The target is a YpoC-like domain-containing protein from Abyssicoccus albus.

Target sequence: MINLTTEHDIIDELNRVKNEMEYYIESSDKSFQSSKSVNSELYSMLIITFERYIKLTNMHLKFLSEGSINQEDEFSLNRCKTTPMNFHERIEYLKLRPCKYQSVEQIKSMFIEQKKKYSSLVVRLNNNNN

Starting minibinder sequence: MAERLFKGFLEKVKNVKDIKKLEEIFKAEAEALFRLYDFSTDEKEKKEAKKMYRKIRKTFKELLAELKQ

A model of the two together, with the target as the first chain:
Amino acid sequence: MINLTTEHDIIDELNRVKNEMEYYIESSDKSFQSSKSVNSELYSMLIITFERYIKLTNMHLKFLSEGSINQEDEFSLNRCKTTPMNFHERIEYLKLRPCKYQSVEQIKSMFIEQKKKYSSLVVRLNNNNN
Amino acid sequence: MAERLFKGFLEKVKNVKDIKKLEEIFKAEAEALFRLYDFSTDEKEKKEAKKMYRKIRKTFKELLAELKQ
């Protein structure tokens, strides 16, 4: 069985989700410039994609510090790979959870902060492994 | 509900010899369990969905290994 594919799988999924975040942020900005209102379809995608980004960055940092992921992390990784929900499903999904976010601007700010934090910790953890 | 999905998975993979078909069945059943986990309001049902996912994944890996021999 392959020993290193688990980190590779985390990094691949993380890069995909990061690119999605950047796309949905850009699309939300363009849509707001055009309509002067928040696009609820894009906003629902931003929330879901950002939650996945948080989980994947934390999962990779855990892998770097502990050398492995457990069954719970494997469940989370494979769940993040789930086919994107349509708009109706996203609204139903979000209704079942407490609202953590107040705006697109807040999510953008949190994404920038998480990206900085993750990058810094990856460098530190890789230096410790040297 | 989650246990029924697991038992259905076992029936669907019974006598399956095609690796591509086995993967298709596993992916479909995994997605069903993820949806149950995501949309259930019952924490016990969510825990069962996670448990059953681990079981089908283990079974899938064992079946895949046997077919690749």

All structures, and the effect of each sequence change, are inferred from computed predictions rather than measured.

## Mutant 1: D38P and Y53E

The starting binder is the first reference, the design to beat. Its D38, in helix 2, forms a salt bridge with target R79, packs against Y93 and makes a backbone hydrogen bond with R97. Binder Y53, in helix 3, rests on target F75 and hydrogen bonds to N78.

In this mutant, the predicted hold on the target is far weaker, and no reliable bound structure emerges. Proline removes a charge and may distort the helix, while glutamate poorly replaces a ring against F75. Either could be responsible.

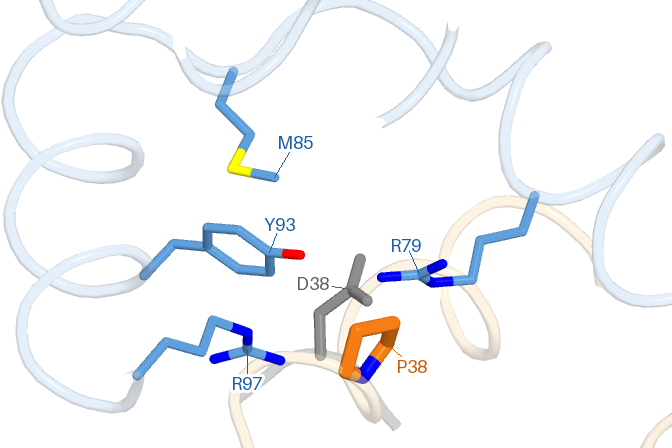
D38P overlaid on the reference pose near target R79, M85, Y93 and R97, with the old side chain gray, the new one orange and target residues blue. Only one of the repeated predictions is pictured each time, with dashes for its possible hydrogen bonds; the text follows the consensus of the predictions, so the two can differ.

## Mutant 2: D38S and Y53R

The same binder residues, facing target R79 and F75, become serine and arginine.

This mutant is predicted to be a much weaker binder than the reference. Its placement is uncertain. Serine is gentler on a helix than proline, but the salt bridge and the aromatic ring are again missing.

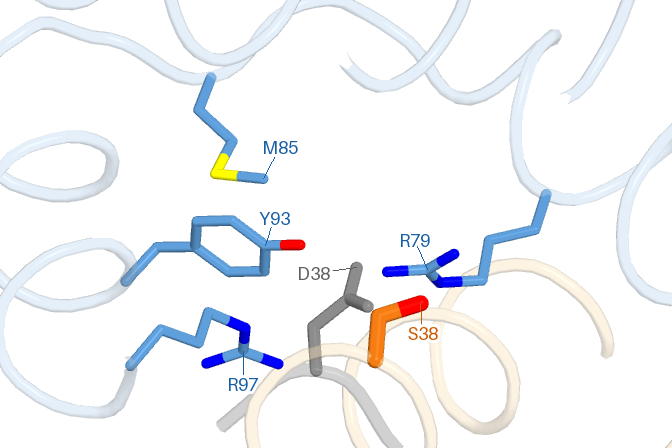
D38S overlaid on the reference pose near target R79, M85, Y93 and R97.

## Mutant 3: D38S and R54N

D38S again replaces the partner of target R79. Binder R54, in helix 3, lies against target Q71 and pairs with E72.

If we introduce these edits, we see far looser predicted binding, with no dependable pose. Y53 is intact this time, so suspicion falls on the loss of D38, although R54N may contribute.

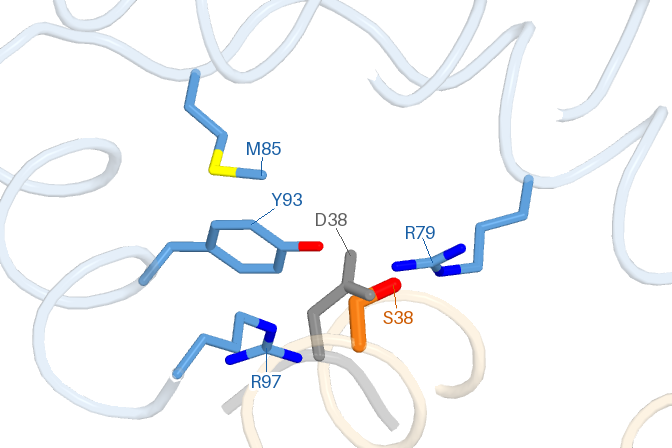
D38S on the reference pose, beside target R79, M85, Y93 and R97.

## Mutant 4: Y53W and R57K

Binder Y53 contacts target F75 and N78. One helical turn along, R57 packs against target E74 and forms a salt bridge with it.

When it comes to this pair, predicted binding stays about where it was, and the reference stands. W53 lies against E74, F75 and N78 and hydrogen bonds to E74, while K57 keeps the salt bridge. Binder R54 trades its pairing with E72 for a hydrogen bond to Q71, and D38 reaches target M85. Preserving a ring and a positive charge probably explains the tolerance.

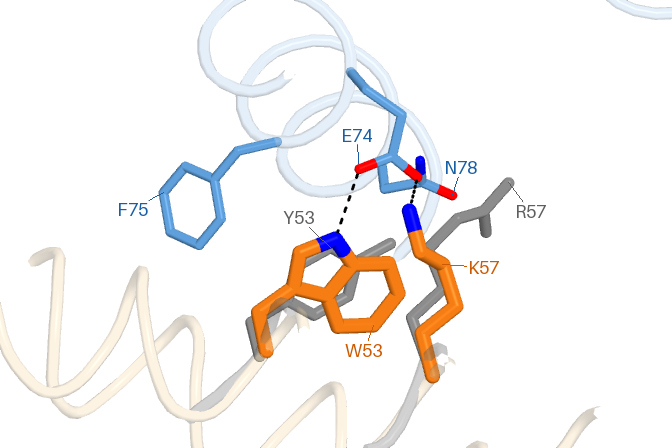
Y53W and R57K with target E74, F75 and N78.

## Mutant 5: D38N and R57K

Binder D38 and R57 form salt bridges with target R79 and E74, respectively.

Following these edits, the binder is expected to bind much less tightly, and it cannot be placed reliably. Since R57K was tolerated in mutant 4, D38N is the likelier cause. Asparagine has nearly the shape of aspartate, which suggests that the charge matters.

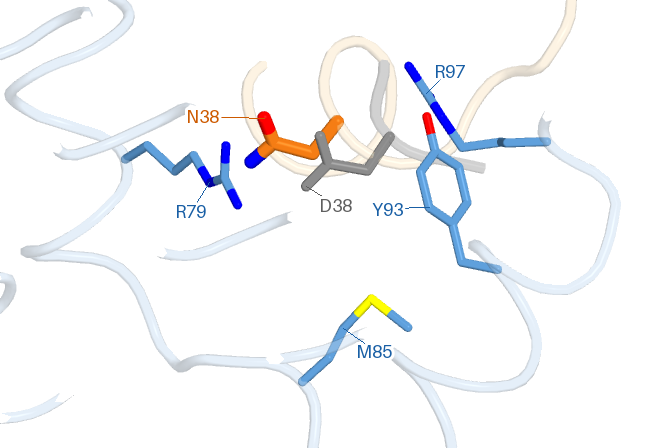
D38N with target R79, M85, Y93 and R97.

## Mutant 6: R35P and K46L

Binder R35, in helix 2, pairs with target E89. K46, in helix 3, sits near the like charge of target R97.

After these edits, the binder shows a large loss in predicted affinity and no clear binding mode. Any relief of repulsion by leucine may be outweighed by a lost salt bridge and a proline within the helix.

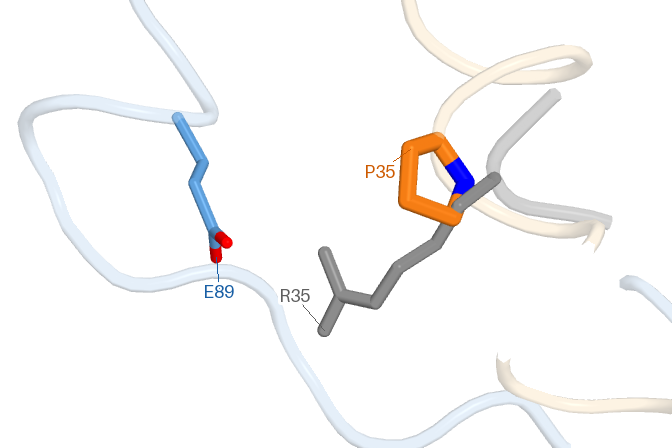
R35P overlaid on the reference pose near target E89.

## Mutant 7: A32G and K50M

Binder A32, in helix 2, makes no lasting target contact. K50, in helix 3, lies against target E72 and F75 and pairs with E72.

In this mutant, the predicted hold is stronger, and both edits enter the reference. M50 keeps the packing without the salt bridge, and G32 stays off the target. Binder R54 also loses its pairing with E72, while D38 gains contact with target M85. Nonpolar methionine may suit F75 better than lysine does, though an indirect effect of glycine cannot be excluded.

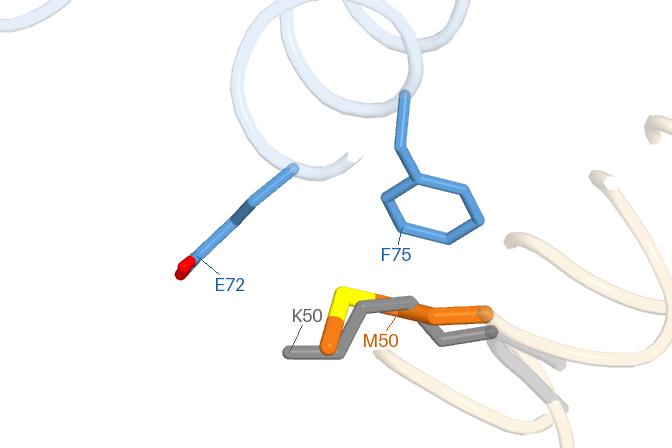
K50M with target E72 and F75.

## Mutant 8: Y53G and K61I

Binder Y53 packs against target F75 and N78 and hydrogen bonds to the latter. K61, further along helix 3, now touches target I2 and N3.

This mutant is predicted to bind far more weakly than the reference. No credible pose remains. Glycine strips away the ring and may loosen the helix, a plausible cause, although K61I is not tested alone.

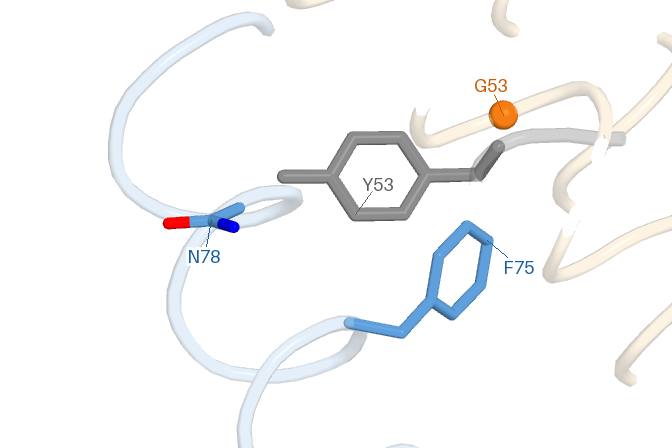
Y53G with target F75 and N78.

## Mutant 9: E31D and F39R

In helix 2, binder E31 grazes target T83, while F39 nestles among target E89, E92, Y93 and L96.

With these edits, we see much looser predicted binding and an unresolved pose. Shortening E31 seems the smaller disturbance. Despite the nearby glutamates, the F39 site probably prefers a nonpolar ring against Y93 and L96 to a positive charge.

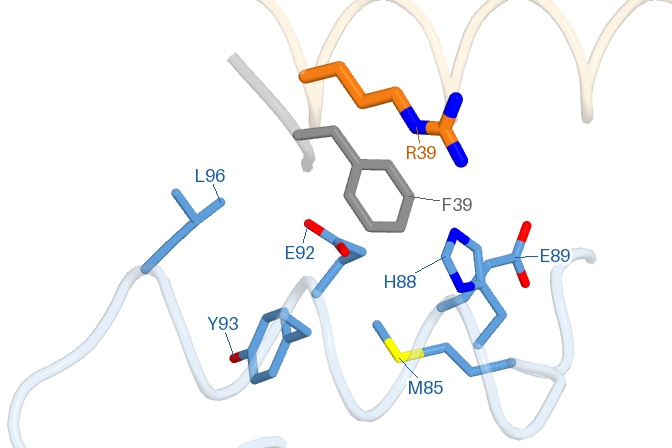
F39R with target M85, H88, E89, E92, Y93 and L96.

## Mutant 10: R35F and R57M

Binder R35 pairs with target E89, and R57 with target E74.

Here predicted binding gets far worse, with no trustworthy structure. Neither nonpolar replacement can balance a glutamate, so lost charge pairing at either site may be to blame.

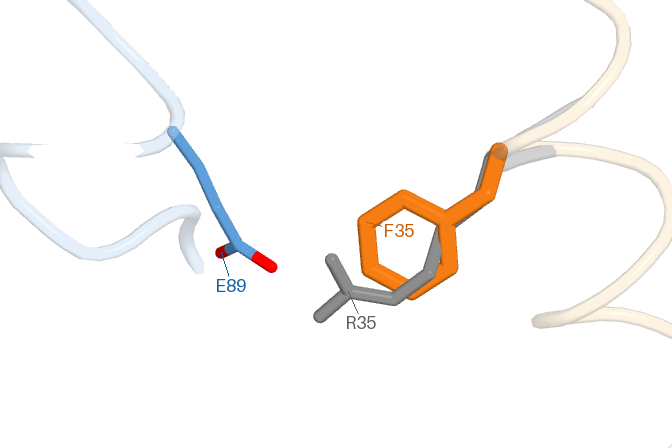
R35F overlaid on the reference pose near target E89.

## Mutant 11: E31T and Y53M

Binder E31 only brushes target T83, whereas Y53 has close contact with target F75 and N78.

Following these edits, the binder is expected to bind much less tightly. Its position is again uncertain. Y53M disturbs more of the interface and, if it is the cause, a flexible nonpolar chain cannot substitute for a flat ring.

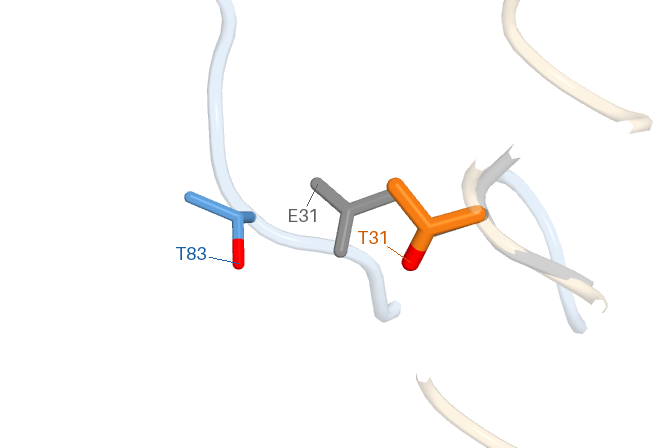
E31T overlaid on the reference pose near target T83.

## Mutant 12: Y53W and R54F

Binder Y53 contacts target F75 and N78, and its neighbor R54 packs against and hydrogen bonds to target Q71.

After these edits, the binder shows a gain in predicted affinity and becomes the reference. W53 retains the packing on F75 and N78, F54 spreads across Q71, E74 and F75, and binder F39 gains target M85. Fuller aromatic coverage of F75 probably repays the lost hydrogen bonds. Y53W brought no gain in mutant 4, which points toward R54F or the combination.

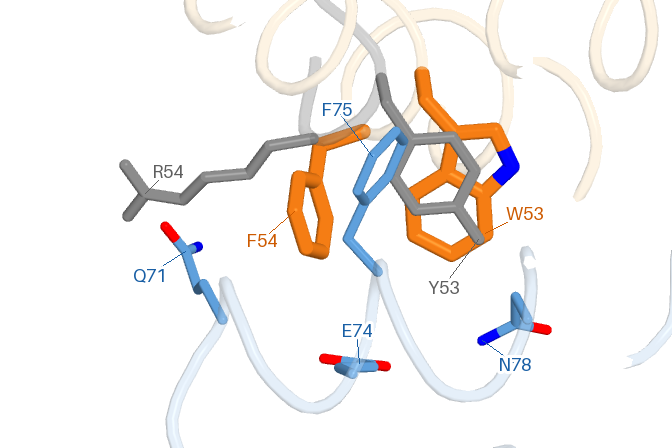
R54F and Y53W with target Q71, E74, F75 and N78.

## Mutant 13: F39K and W53S

Binder F39 sits among target M85, E89, E92, Y93 and L96, and W53 covers target F75 and N78.

In this mutant, the predicted hold is far weaker, and no convincing complex forms. Each contact helix loses a ring to a polar side chain, and either loss could be enough.

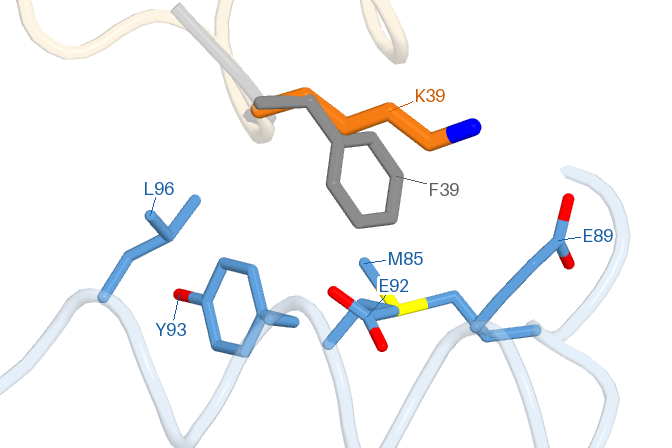
F39K overlaid on the reference pose near target M85, E89, E92, Y93 and L96.

## Mutant 14: G8S and K27E

Neither binder G8, in helix 1, nor K27, in helix 2, has a persistent target contact.

This mutant is about equal to the reference in predicted binding and is not kept. The new residues also stay off the target, which probably explains why even a charge reversal is tolerated. A hydrogen bond from binder E31 to target T83 disappears at no evident cost.

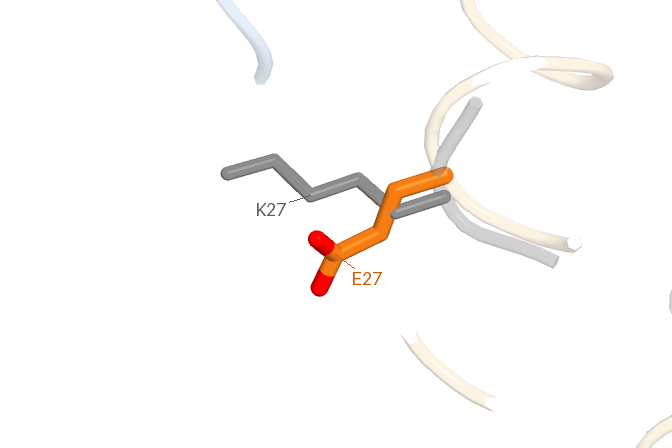
K27E, with no target residue near enough to draw.

## Mutant 15: E31T and K61L

In the reference, binder E31 hydrogen bonds to target T83, and K61 scarcely reaches target I2.

If we introduce these edits, we see tighter predicted binding, and both are carried forward. T31 hydrogen bonds to target T82, while L61 makes no lasting contact. Binder R35 gains a hydrogen bond to the backbone of target P84 and packs against M85. The shorter threonine may let helix 2 settle against this loop, though K61L could contribute. The result also points to Y53M as the trouble in mutant 11.

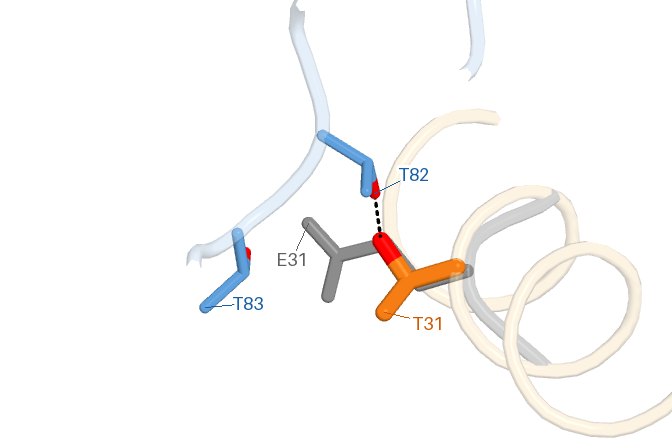
E31T with target T82 and T83.

## Mutant 16: F39S and M50R

Binder F39 fills the site around target Y93 and L96, and M50 lies against target E72 and F75.

For this pair, predicted binding gets far worse. The binder shifts, S39 loses touch with the target, and R50 keeps F75 without pairing with E72. The hydrogen bonds from binder T31 and R35 to the target loop vanish. Serine is probably too small to anchor helix 2, and arginine may add to the damage.

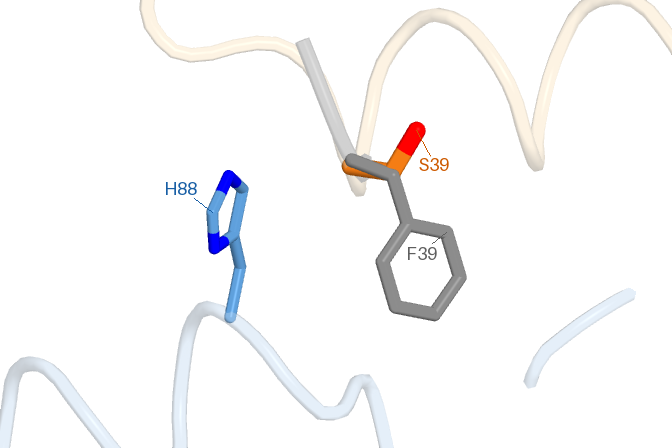
F39S near target H88, with the old binder overlaid on the new pose.

## Mutant 17: D38E and F39Y

Binder D38 pairs with target R79 and touches M85 and Y93. Beside it, F39 spans target M85, E89, E92, Y93 and L96.

Following these edits, the binder is expected to bind much less tightly. E38 keeps the salt bridge and makes a backbone hydrogen bond with R97, but leaves Y93. Y39 retains only E89 and Y93, and binder T31 and R35 lose their hydrogen bonds to the loop. An added methylene or hydroxyl may be enough to unseat helix 2.

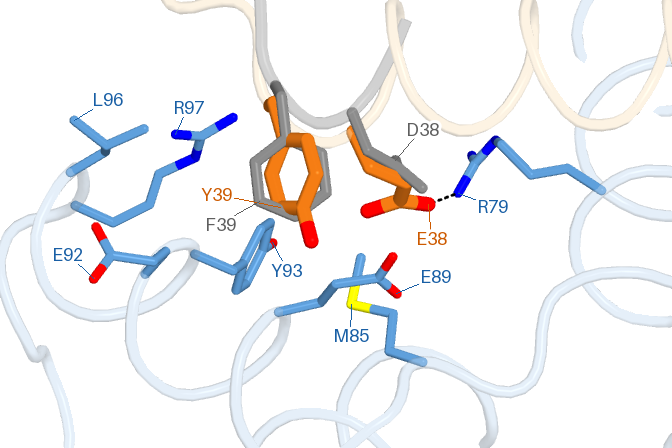
F39Y and D38E with target R79, M85, E89, E92, Y93, L96 and R97.

## Mutant 18: R35Y and D38E

Binder R35 hydrogen bonds to the backbone of target T83 and P84, touches M85 and pairs with E89. D38 contacts target R79, M85 and Y93.

After these edits, the binder shows a large loss in predicted affinity. Y35 packs against and hydrogen bonds to E89 but leaves the loop, and binder T31 releases T82. E38 still pairs with R79 but loses M85. Tyrosine probably cannot reproduce the network of arginine, and glutamate may again be too long.

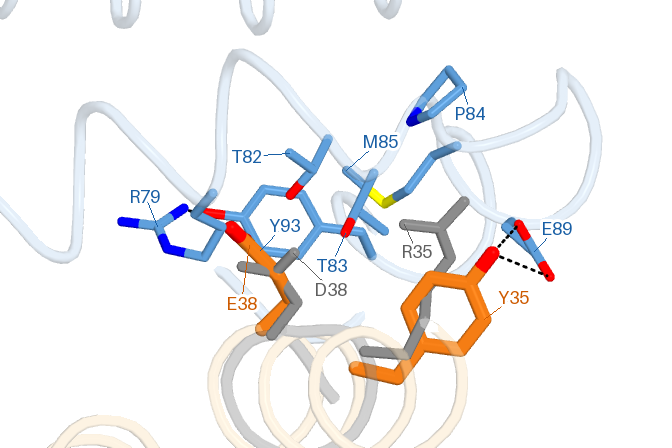
D38E and R35Y with target R79, T82, T83, P84, M85, E89 and Y93.

## Mutant 19: D38F and A49F

Binder D38 is the charge partner of target R79, and A49, in helix 3, lightly touches target F75.

In this mutant, the predicted hold is far weaker. F38 packs against M85 and Y93 but forfeits the salt bridge, F49 finds no lasting contact, and binder T31 and R35 lose their loop hydrogen bonds. Added bulk apparently cannot replace a well-placed charge.

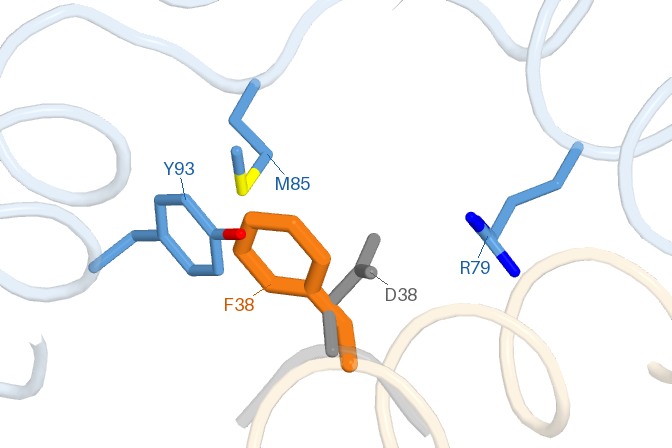
D38F with target R79, M85 and Y93.

## The design and its target

Mutant 15 is the best design overall and is predicted to bind far better than the start. It carries E31T, A32G, K50M, Y53W, R54F and K61L.

Final sequence: MAERLFKGFLEKVKNVKDIKKLEEIFKAEATGLFRLYDFSTDEKEKKEAMKMWFKIRKTFLELLAELKQ

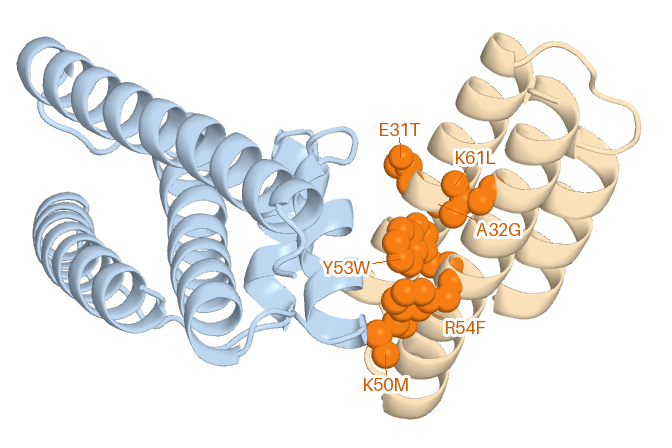
The final complex, with the target pale blue, the binder pale orange and side chains that differ from the start as orange spheres.

The predictions favor nonpolar coverage of target F75. Binder F34 and Y37, never edited, supply it from helix 2, and M50, W53 and F54 from helix 3. Position 53 appears to need a large aromatic ring, and a positive side chain at 57 complements target E74.

On helix 2, the predictions favor a precise fit: aspartate at 38 for target R79, phenylalanine at 39 against M85, Y93 and L96, and arginine at 35 to link E89 with the loop backbone. A small hydroxyl side chain at 31 suits target T82.

Because the edits come in pairs, individual effects remain inferences. Even so, the predictions argue against prolines in helix 2, nonaromatic residues at 39 or 53, and any replacement tried at 35 or 38, including those that look conservative.